Substitutions in a minibinder designed against a gammaproteobacterial HPt domain-containing protein

Target sequence: MTNHVDRFQQALTVLAGHGHIKQRLIKAYEDHLDDIDEDELPIAMKQAYADLRQSMHQVTPLNGETPVCASVRKMSPEDACECASHVVVIFGELSRLRDDLAAGLPRSDDDPARVPPFLIKSV

Starting binder sequence: SAALRFFETALEEFLRAIRAAERRGDEEEVRELARIFSVLLSDSFSAFEDEEEEEEMEEFLRRMAQDPETRPFAEAFLRHLEEVRRRRRQ

Here is the predicted structure of the unmutated complex.
């Protein structure tokens, strides 16, 4: 069983950390996502991961930097947001699949969707 | 815009994941996901340096406020957006 949903969640934890968005994206990808075997991802997510990987390795590094650092440094803010969106999309699909397997199949809750308490008070 | 798409995506995915964790009774996962999403949201509002993107986000949130299931969530974020704007005007 793969723990790839946990990797993407850890990457999002880094993205939700301190520092400039590009630095957080570099660390998130390098620390958690760079070594994922694409064959272990759902078919629906393979293209999204491949696109992310291509963006993260597009630029030849300079001055001892990593390829990911070089590539993210050259991104527009818009490109960086797109990469972050890919991380979230893949996280969501992996989370759905893990939840579906644990439950046996998708289902409606008996309890209507509620806004989590943190969204009412902590925002 | 890429920032708006990121917010919409994160909102949809994190809300669903949080509700799933609540159904499982996994309180620690709920807290962790809520913390991650809350920080990502705050950074997104700070990253909206383009007034046009900020207006698109507000429009999206107002549409969500019309749906009873997402209204409390959307209103909380609209209050946060107004707070960010107020700080910029000072």
């Amino acid at each position: 069983m793969t723990n790839h949903v946990d990797r993407f969640q850890q990457a999002l934890t880094v993205l939700a950390g301190h520092g400039h968005i590009k630095q957080r994206l570099i660390k998130a990808y390098e620390d958690h996502l760079d070594d994922i075997d694409e064959d272990e991802l759902p078919i629906a997510m393979k293209q999204a991961y491949a696109d992310l990987r291509q963006s993260m390795h597009q630029v030849t590094p300079l001055n001892g930097e990593t390829p990911v650092c070089a590539s993210v440094r050259k991104m527009s803010p818009e490109d960086a947001c797109e990469c972050a969106s890919h991380v979230v999309v893949i996280f969501g699909e992996l989370s759905r699949l893990r939840d579906d397997l644990a439950a046996g199949l998708p289902r409606s809750d008996d309890d209507p969707a509620r806004v989590p308490p943190f969204l009412i008070k902590s925002v | 815009s890429a920032a708006l798409r990121f917010f919409e995506t994160a909102l949809e995915e994190f809300l669903r994941a949080i509700r799933a964790a609540e159904r499982r009774g996994d309180e620690e996962e709920v807290r962790e996901l809520a913390r991650i999403f809350s920080v990502l949201l705050s950074d997104s509002f700070s990253a909206f340096e383009d007034e046009e993107e900020e207006e698109e986000m507000e429009e999206f949130l107002r549409r969500m406020a019309q749906d009873p299931e997402t209204r409390p969530f959307a209103e909380a974020f609209l209050r946060h957006l107004e707070e960010v704007r107020r700080r910029r005007r000072q």

All structures and effects on binding described here were computed rather than measured, and may be mistaken.

In round 1, E13→D and F37→V produced a design far inferior by the score, and the starting binder remained the template. E13, on binder helix 1, had rested against target V88 and formed a salt bridge with R96, while F37 on helix 2 had no consistent contact. The variant could not be placed reliably. Aspartate may have been too short to reach these partners, although a smaller residue at 37 could also have disturbed the fold.

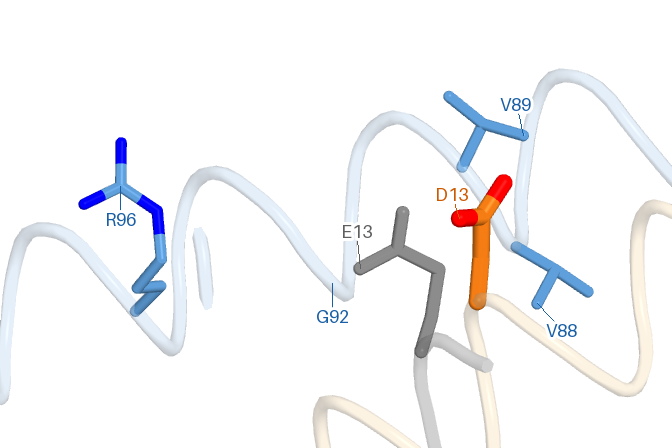
E13→D near target V88, V89, G92 and R96, with the old side chain in gray, the new one in orange and target residues in blue. Dashes in these pictures mark polar contacts in a single prediction; the discussion ignores those that don't recur across predictions.

Round 2 combined S38→H with E69→F and left the ranking essentially unchanged, so the template was retained. S38 on helix 2 had only grazed target S122, and the loop residue E69 had grazed V115. Neither aromatic replacement found a lasting partner.

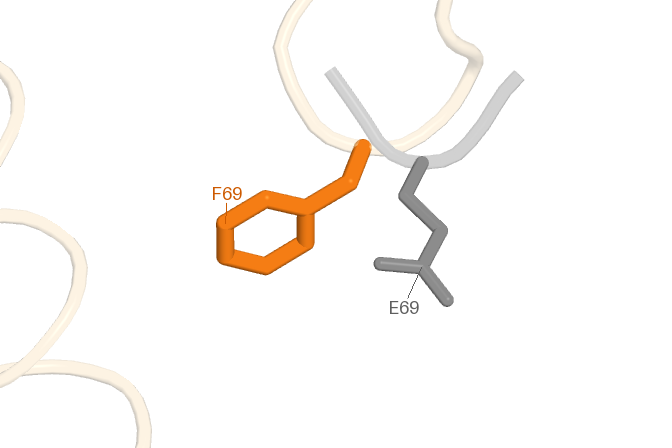
E69→F, with no target residue close enough to be drawn.

E12→R and E29→Q, in round 3, were expected to enhance affinity and entered the template. Binder position 12 made no sustained contact with either side chain. On helix 2, E29 had brushed target Q9 and R98, whereas Q29 formed a hydrogen bond with Q9. An amide can both donate and accept such bonds, which may have helped, but the pair also made the binder less negative.

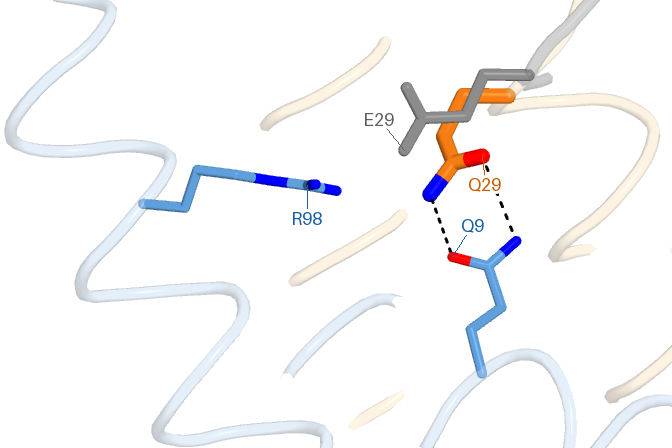
E29→Q beside target Q9 and R98.

Round 4 paired E13→D with L40→Y. The variant ranked much worse and was discarded. In the template, E13 lay against target V88 and G92, and L40 on helix 2 against L15 and A16. No dependable binding mode emerged, possibly because aspartate lacked the reach or because the larger, more polar tyrosine fitted poorly on that aliphatic patch.

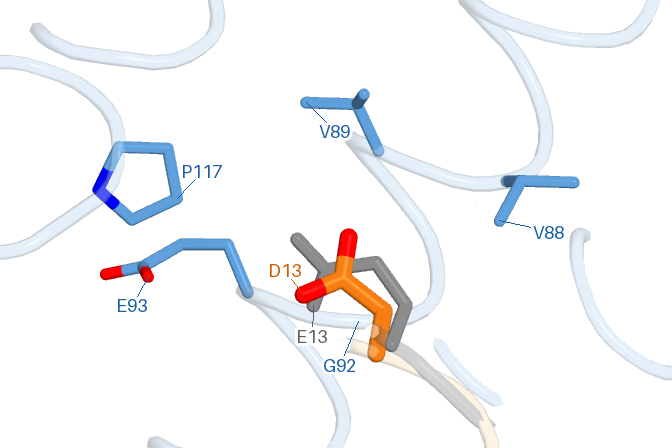
E13→D overlaid on the earlier pose, near target V88, V89, G92 and E93.

In round 5, A2→H and A20→R were predicted to stabilize the complex, and both were carried forward. At the start of helix 1, H2 kept the contact with target E78 and added C81. A20 had touched only target D99, but R20 lay along R96 and D99, hydrogen-bonded to S95 and formed a salt bridge with D99. Arginine's long stem and charged tip offered a plausible explanation, although the histidine may have shared in the gain.

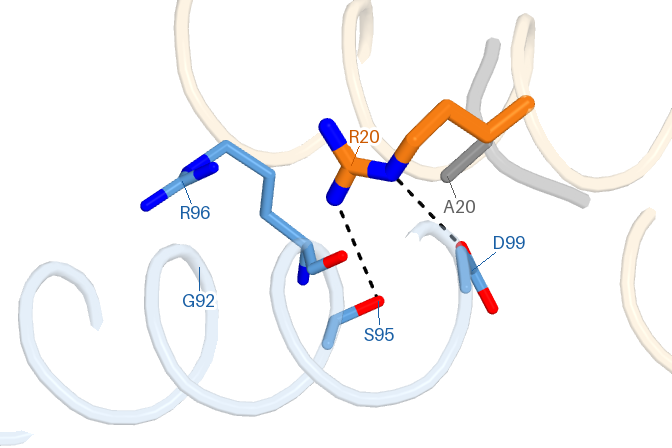
A20→R near target S95, R96 and D99, with the old binder overlaid on the new pose.

Round 6 introduced I18→E and I36→T, which were expected to reduce affinity sharply and were not kept. I18 on helix 1 had lightly touched target P116 and F118, and I36 on helix 2 had sat against L12 and T13. The variant's position on the target was uncertain. Both substitutions put polar groups near nonpolar surface, probably at a cost in hydrophobic packing.

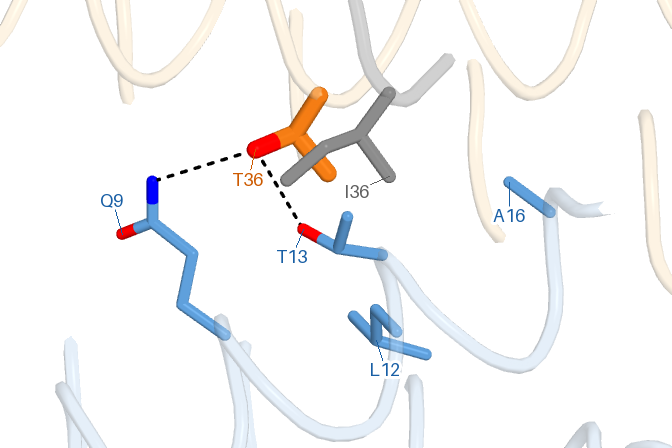
I36→T near target Q9, L12, T13 and A16.

With T9→I and S44→L in round 7, the design was superior by the score and became the template. Binder residue 9 met target V88 before and after, and residue 44 had no regular contact in either form. The contacts therefore did not explain the gain, though isoleucine may have matched the valine better and leucine may have favored the helix.

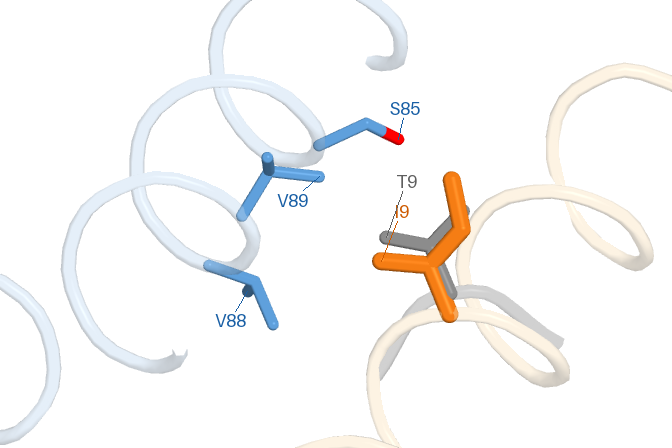
T9→I beside target S85, V88 and V89.

The round 8 substitutions, E13→L and P68→I, were predicted to destabilize the complex strongly, and the template stood. L13 touched target V89 in place of V88 and G92, and binder I9 also lost V88. In the loop, I68 reached target A113 where proline had had no partner. That addition apparently did not offset the weaker hold on V88 or the loss of a loop-stiffening proline.

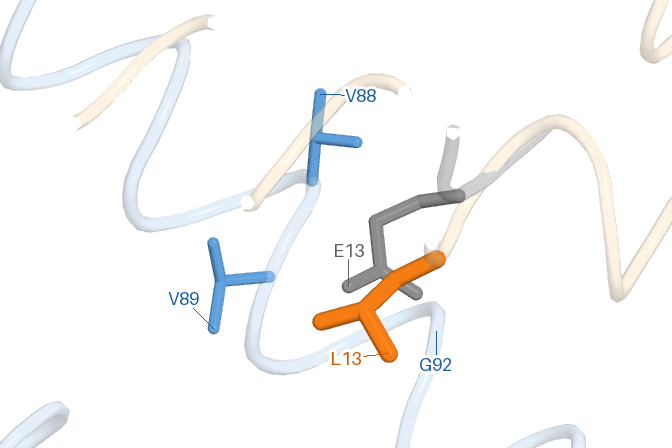
E13→L near target V88, V89 and G92.

Round 9 tested A17→S with R20→L, a pair that ranked far worse and was dropped. On helix 1, A17 had nestled against target F91, which the more polar serine merely skimmed. L20 still lay on target R96 and D99 but could form neither the hydrogen bond to S95 nor the salt bridge. Binder I9 lost V88, and E13 traded G92 for V89 and a salt bridge with R96, evidently without compensating.

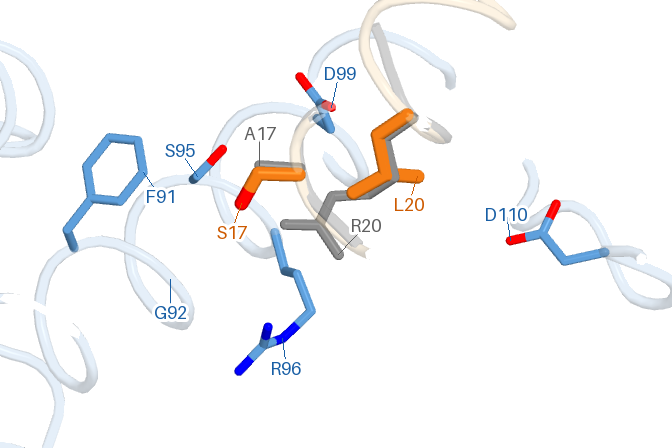
R20→L and A17→S near target F91, S95, R96 and D99.

In round 10, R20→Q and Q29→R were expected to cause a large reduction in affinity and were rejected. No trustworthy pose was obtained. Glutamine lacked the charge that had paired R20 with target D99, and the longer arginine at 29 may have been unable to preserve the hydrogen bond to target Q9.

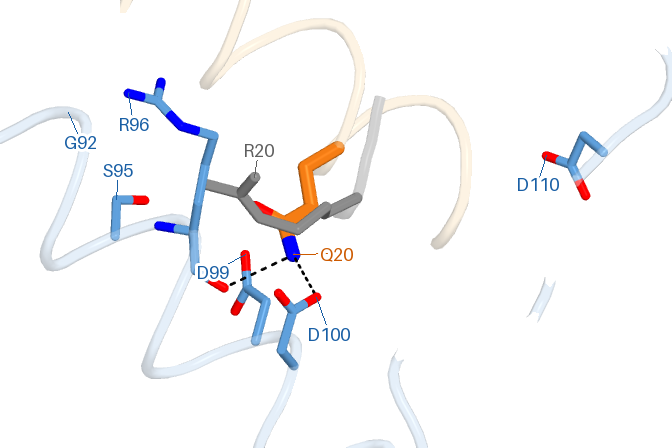
R20→Q near target S95, R96 and D99.

I9→H and R20→H followed in round 11 and were markedly inferior by the score, leaving the template as it was. Again the binder could not be positioned with confidence. A polar ring probably suited target V88 less than isoleucine had, while histidine, short and mostly uncharged, seemed a poor substitute for arginine opposite D99.

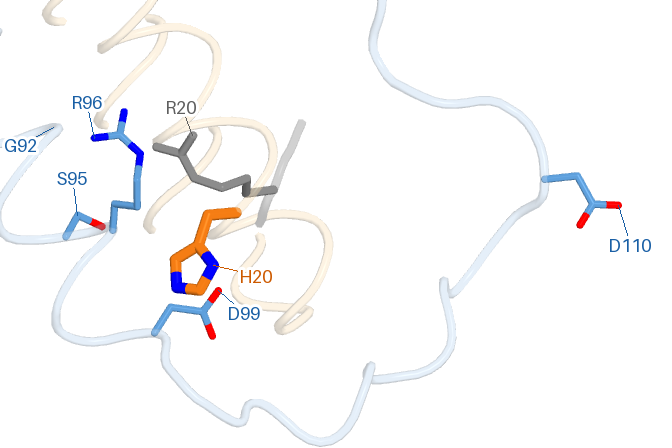
R20→H near target S95, R96 and D99.

Round 12, with A3→G and E13→D, ranked much worse and was set aside. Binder A3 had made only glancing contact with target C81, and glycine made no steady contact. D13 gave up V88 and G92 and scarcely reached V89. Glycine may have loosened the helix, but a third large decline involving D13 pointed toward a need for glutamate's length.

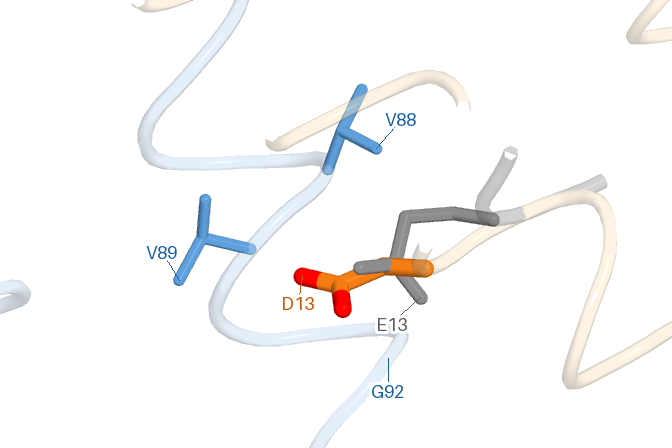
E13→D near target V88, V89 and G92.

R20→M and F73→N, in round 13, were predicted to destabilize the complex and were not adopted. M20 retained only packing against target D99, without arginine's polar bonds. On helix 4, F73 had lacked a stable contact in this template, and N73 just grazed target F118. The binder shifted, moving its F14 from target L12 to V88 and bringing its R16 against the like-charged R96, which may have added to the penalty.

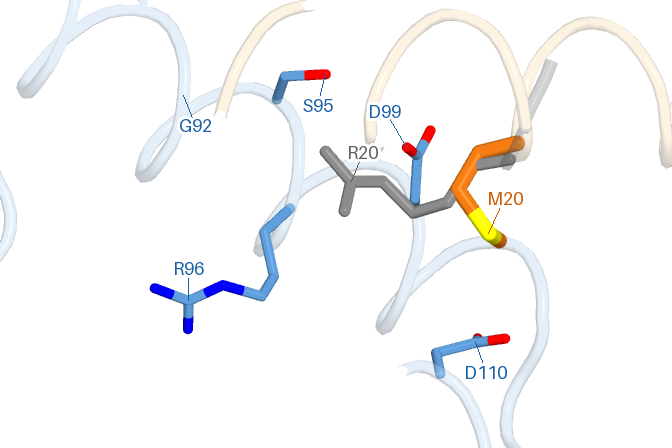
R20→M near target S95, R96 and D99.

In round 14, F6→Y and A34→K gave a far inferior score, and neither was kept. F6 on helix 1 had covered target A84, S85 and V88, whereas Y6 met E82 and H86. The binder moved, with H2 losing target E78 and both I9 and E13 losing V88, although its A10 and F14 now reached that valine. The added hydroxyl may have been unwelcome at the original site. Residue 34 on helix 2 had no persistent contact in either form, but an indirect effect remained possible.

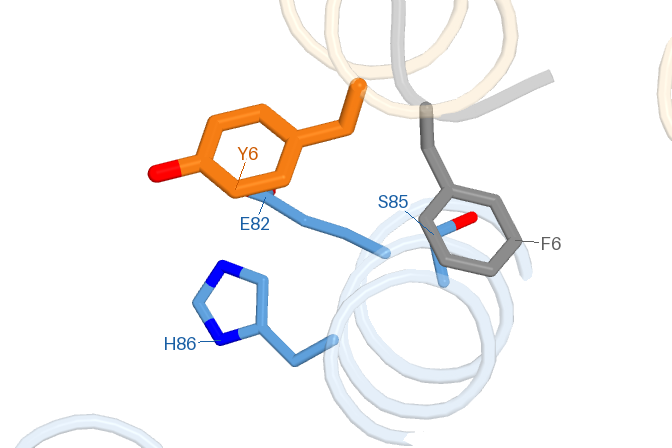
F6→Y near target E82, S85 and H86, with the old binder overlaid on the new pose.

Round 15 made E22→D and L33→V, with no appreciable predicted change in affinity, so the template stayed. D22 on helix 1 gained a salt bridge with target R114, while the shorter V33 on helix 2 largely withdrew from F91. Binder V30 picked up target F118, and E13 lost G92. These gains and losses may have cancelled.

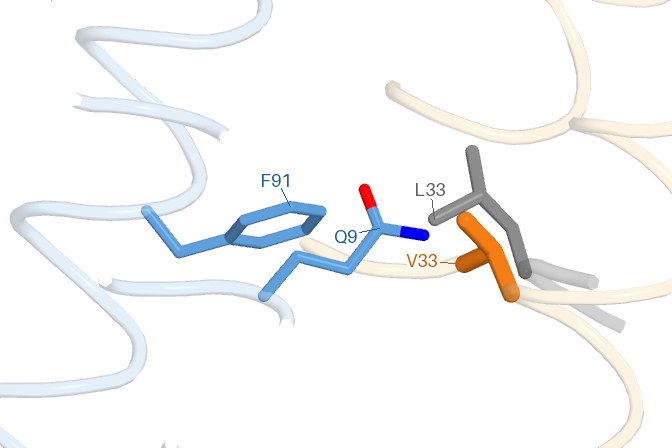
L33→V near target Q9 and F91.

F6→L and A34→L, in round 16, were expected to reduce affinity greatly and were abandoned. L6 kept target A84 and S85 but no longer reached V88, and L34 had no settled contact. Together with round 14, this suggested that phenylalanine's size and nonpolar ring suited position 6, although both variants had also enlarged residue 34.

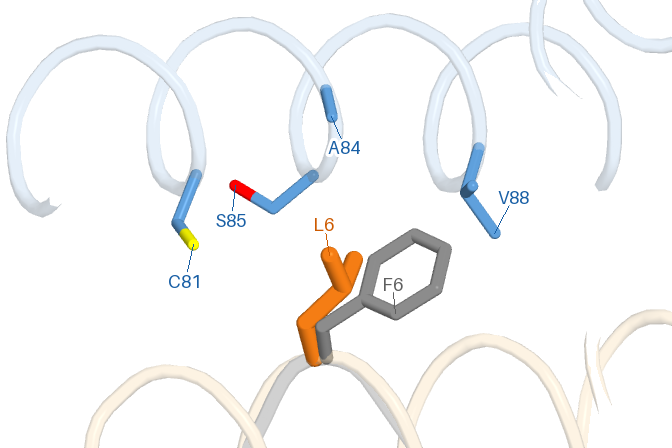
F6→L near target A84, S85 and V88.

Round 17 brought V39→K and D43→N to helix 2. The design ranked better and replaced the template. K39 lay against target A16 as valine had, presumably through its aliphatic stem. N43 exchanged a salt bridge with target R24 for hydrogen bonds to the backbone of A16 and G17, where a helix gives way to a loop and an amide could satisfy exposed backbone groups. Binder I36, L41 and F73 also gained contacts with target Q9, V123 and L119, respectively, suggesting a closer overall fit.

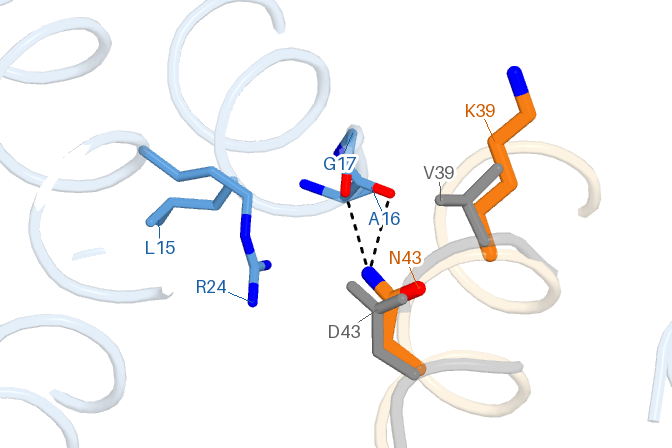
D43→N and V39→K near target L15, A16, G17 and R24.

In round 18, A34→M and S38→L were inferior by the score and were not retained. Binder A34 now sat against target F118 and L119, with S38 at the fringe of the same segment. Neither larger residue held a contact, and binder L33, F37 and L41 lost target F91, L119 and V123, respectively. Added bulk may have pushed these surfaces apart. Since histidine had been tolerated at 38 and every variant enlarging 34 had declined, M34 was the likelier cause.

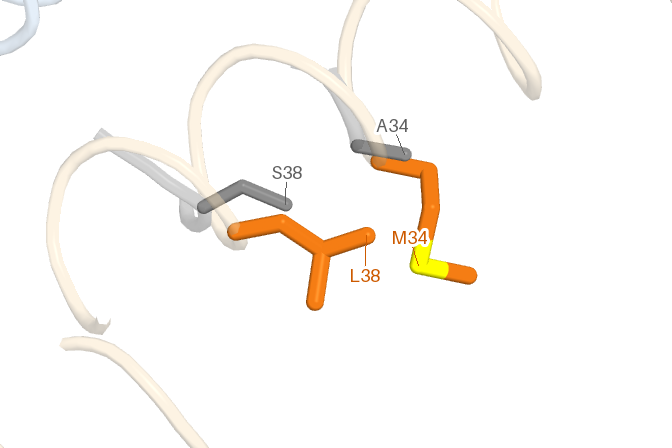
A34→M and S38→L, with the old binder overlaid on the new pose and no target residue close enough to be drawn.

Round 19 joined I9→V with S42→E, which ranked worse and left the template in place. V9 still met target V88, though with less nonpolar surface to offer. On helix 2, S42 had hydrogen-bonded to the backbone of target S122, and glutamate, which normally cannot donate such a bond, made no stable contact. Either change could have accounted for the decline.

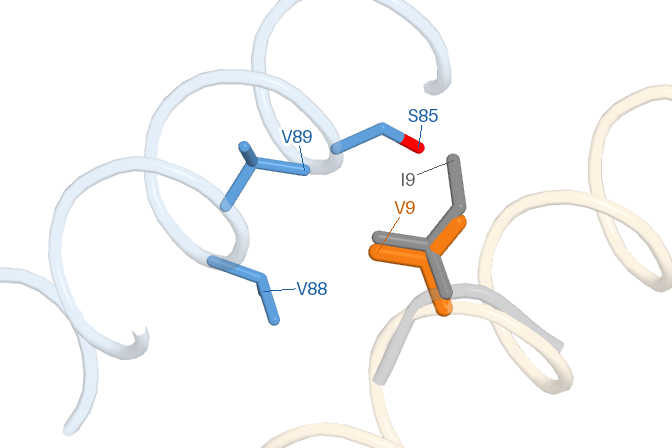
I9→V beside target S85, V88 and V89.

The best design was the template from round 17, which ranked far better than the starting binder and had a confidently predicted interface. It carried A2→H, T9→I, E12→R, A20→R, E29→Q, V39→K, D43→N and S44→L.

Final binder sequence: SHALRFFEIALREFLRAIRRAERRGDEEQVRELARIFSKLLSNLFSAFEDEEEEEEMEEFLRRMAQDPETRPFAEAFLRHLEEVRRRRRQ

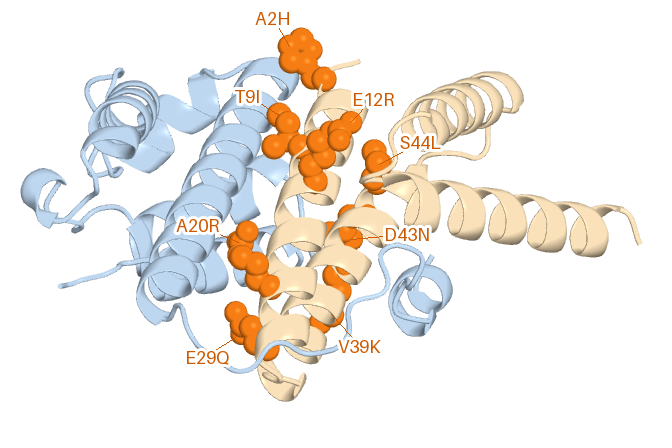
The final complex, with the target in pale blue, the binder in pale orange and side chains that differ from the start as orange spheres.

Because substitutions were made in pairs, single-position preferences remained inferences. On binder helix 1, the predictions favored phenylalanine at 6, isoleucine at 9 and glutamate at 13 around target V88, alanine at 17 against F91, and arginine at 20 to engage S95 and D99. On helix 2, they favored aliphatic residues at 36 and 40 against target L12, L15 and A16, and a small residue at 34 beside F118 and L119. Neutral hydrogen-bonding side chains were preferred at 29 for target Q9, and at 42 and 43 for the target backbone. On helix 4, F73, F77 and H80 covered the target's nonpolar C-terminal residues, although these contacts were little tested.

The predictions argued against shortening E13 or making it hydrophobic, exchanging R20 for a neutral residue, replacing F6 with tyrosine or leucine, enlarging A34, and placing polar groups on the nonpolar patches. They favored preserving the packing around target V88 while adding well-matched polar bonds at the margins of the interface.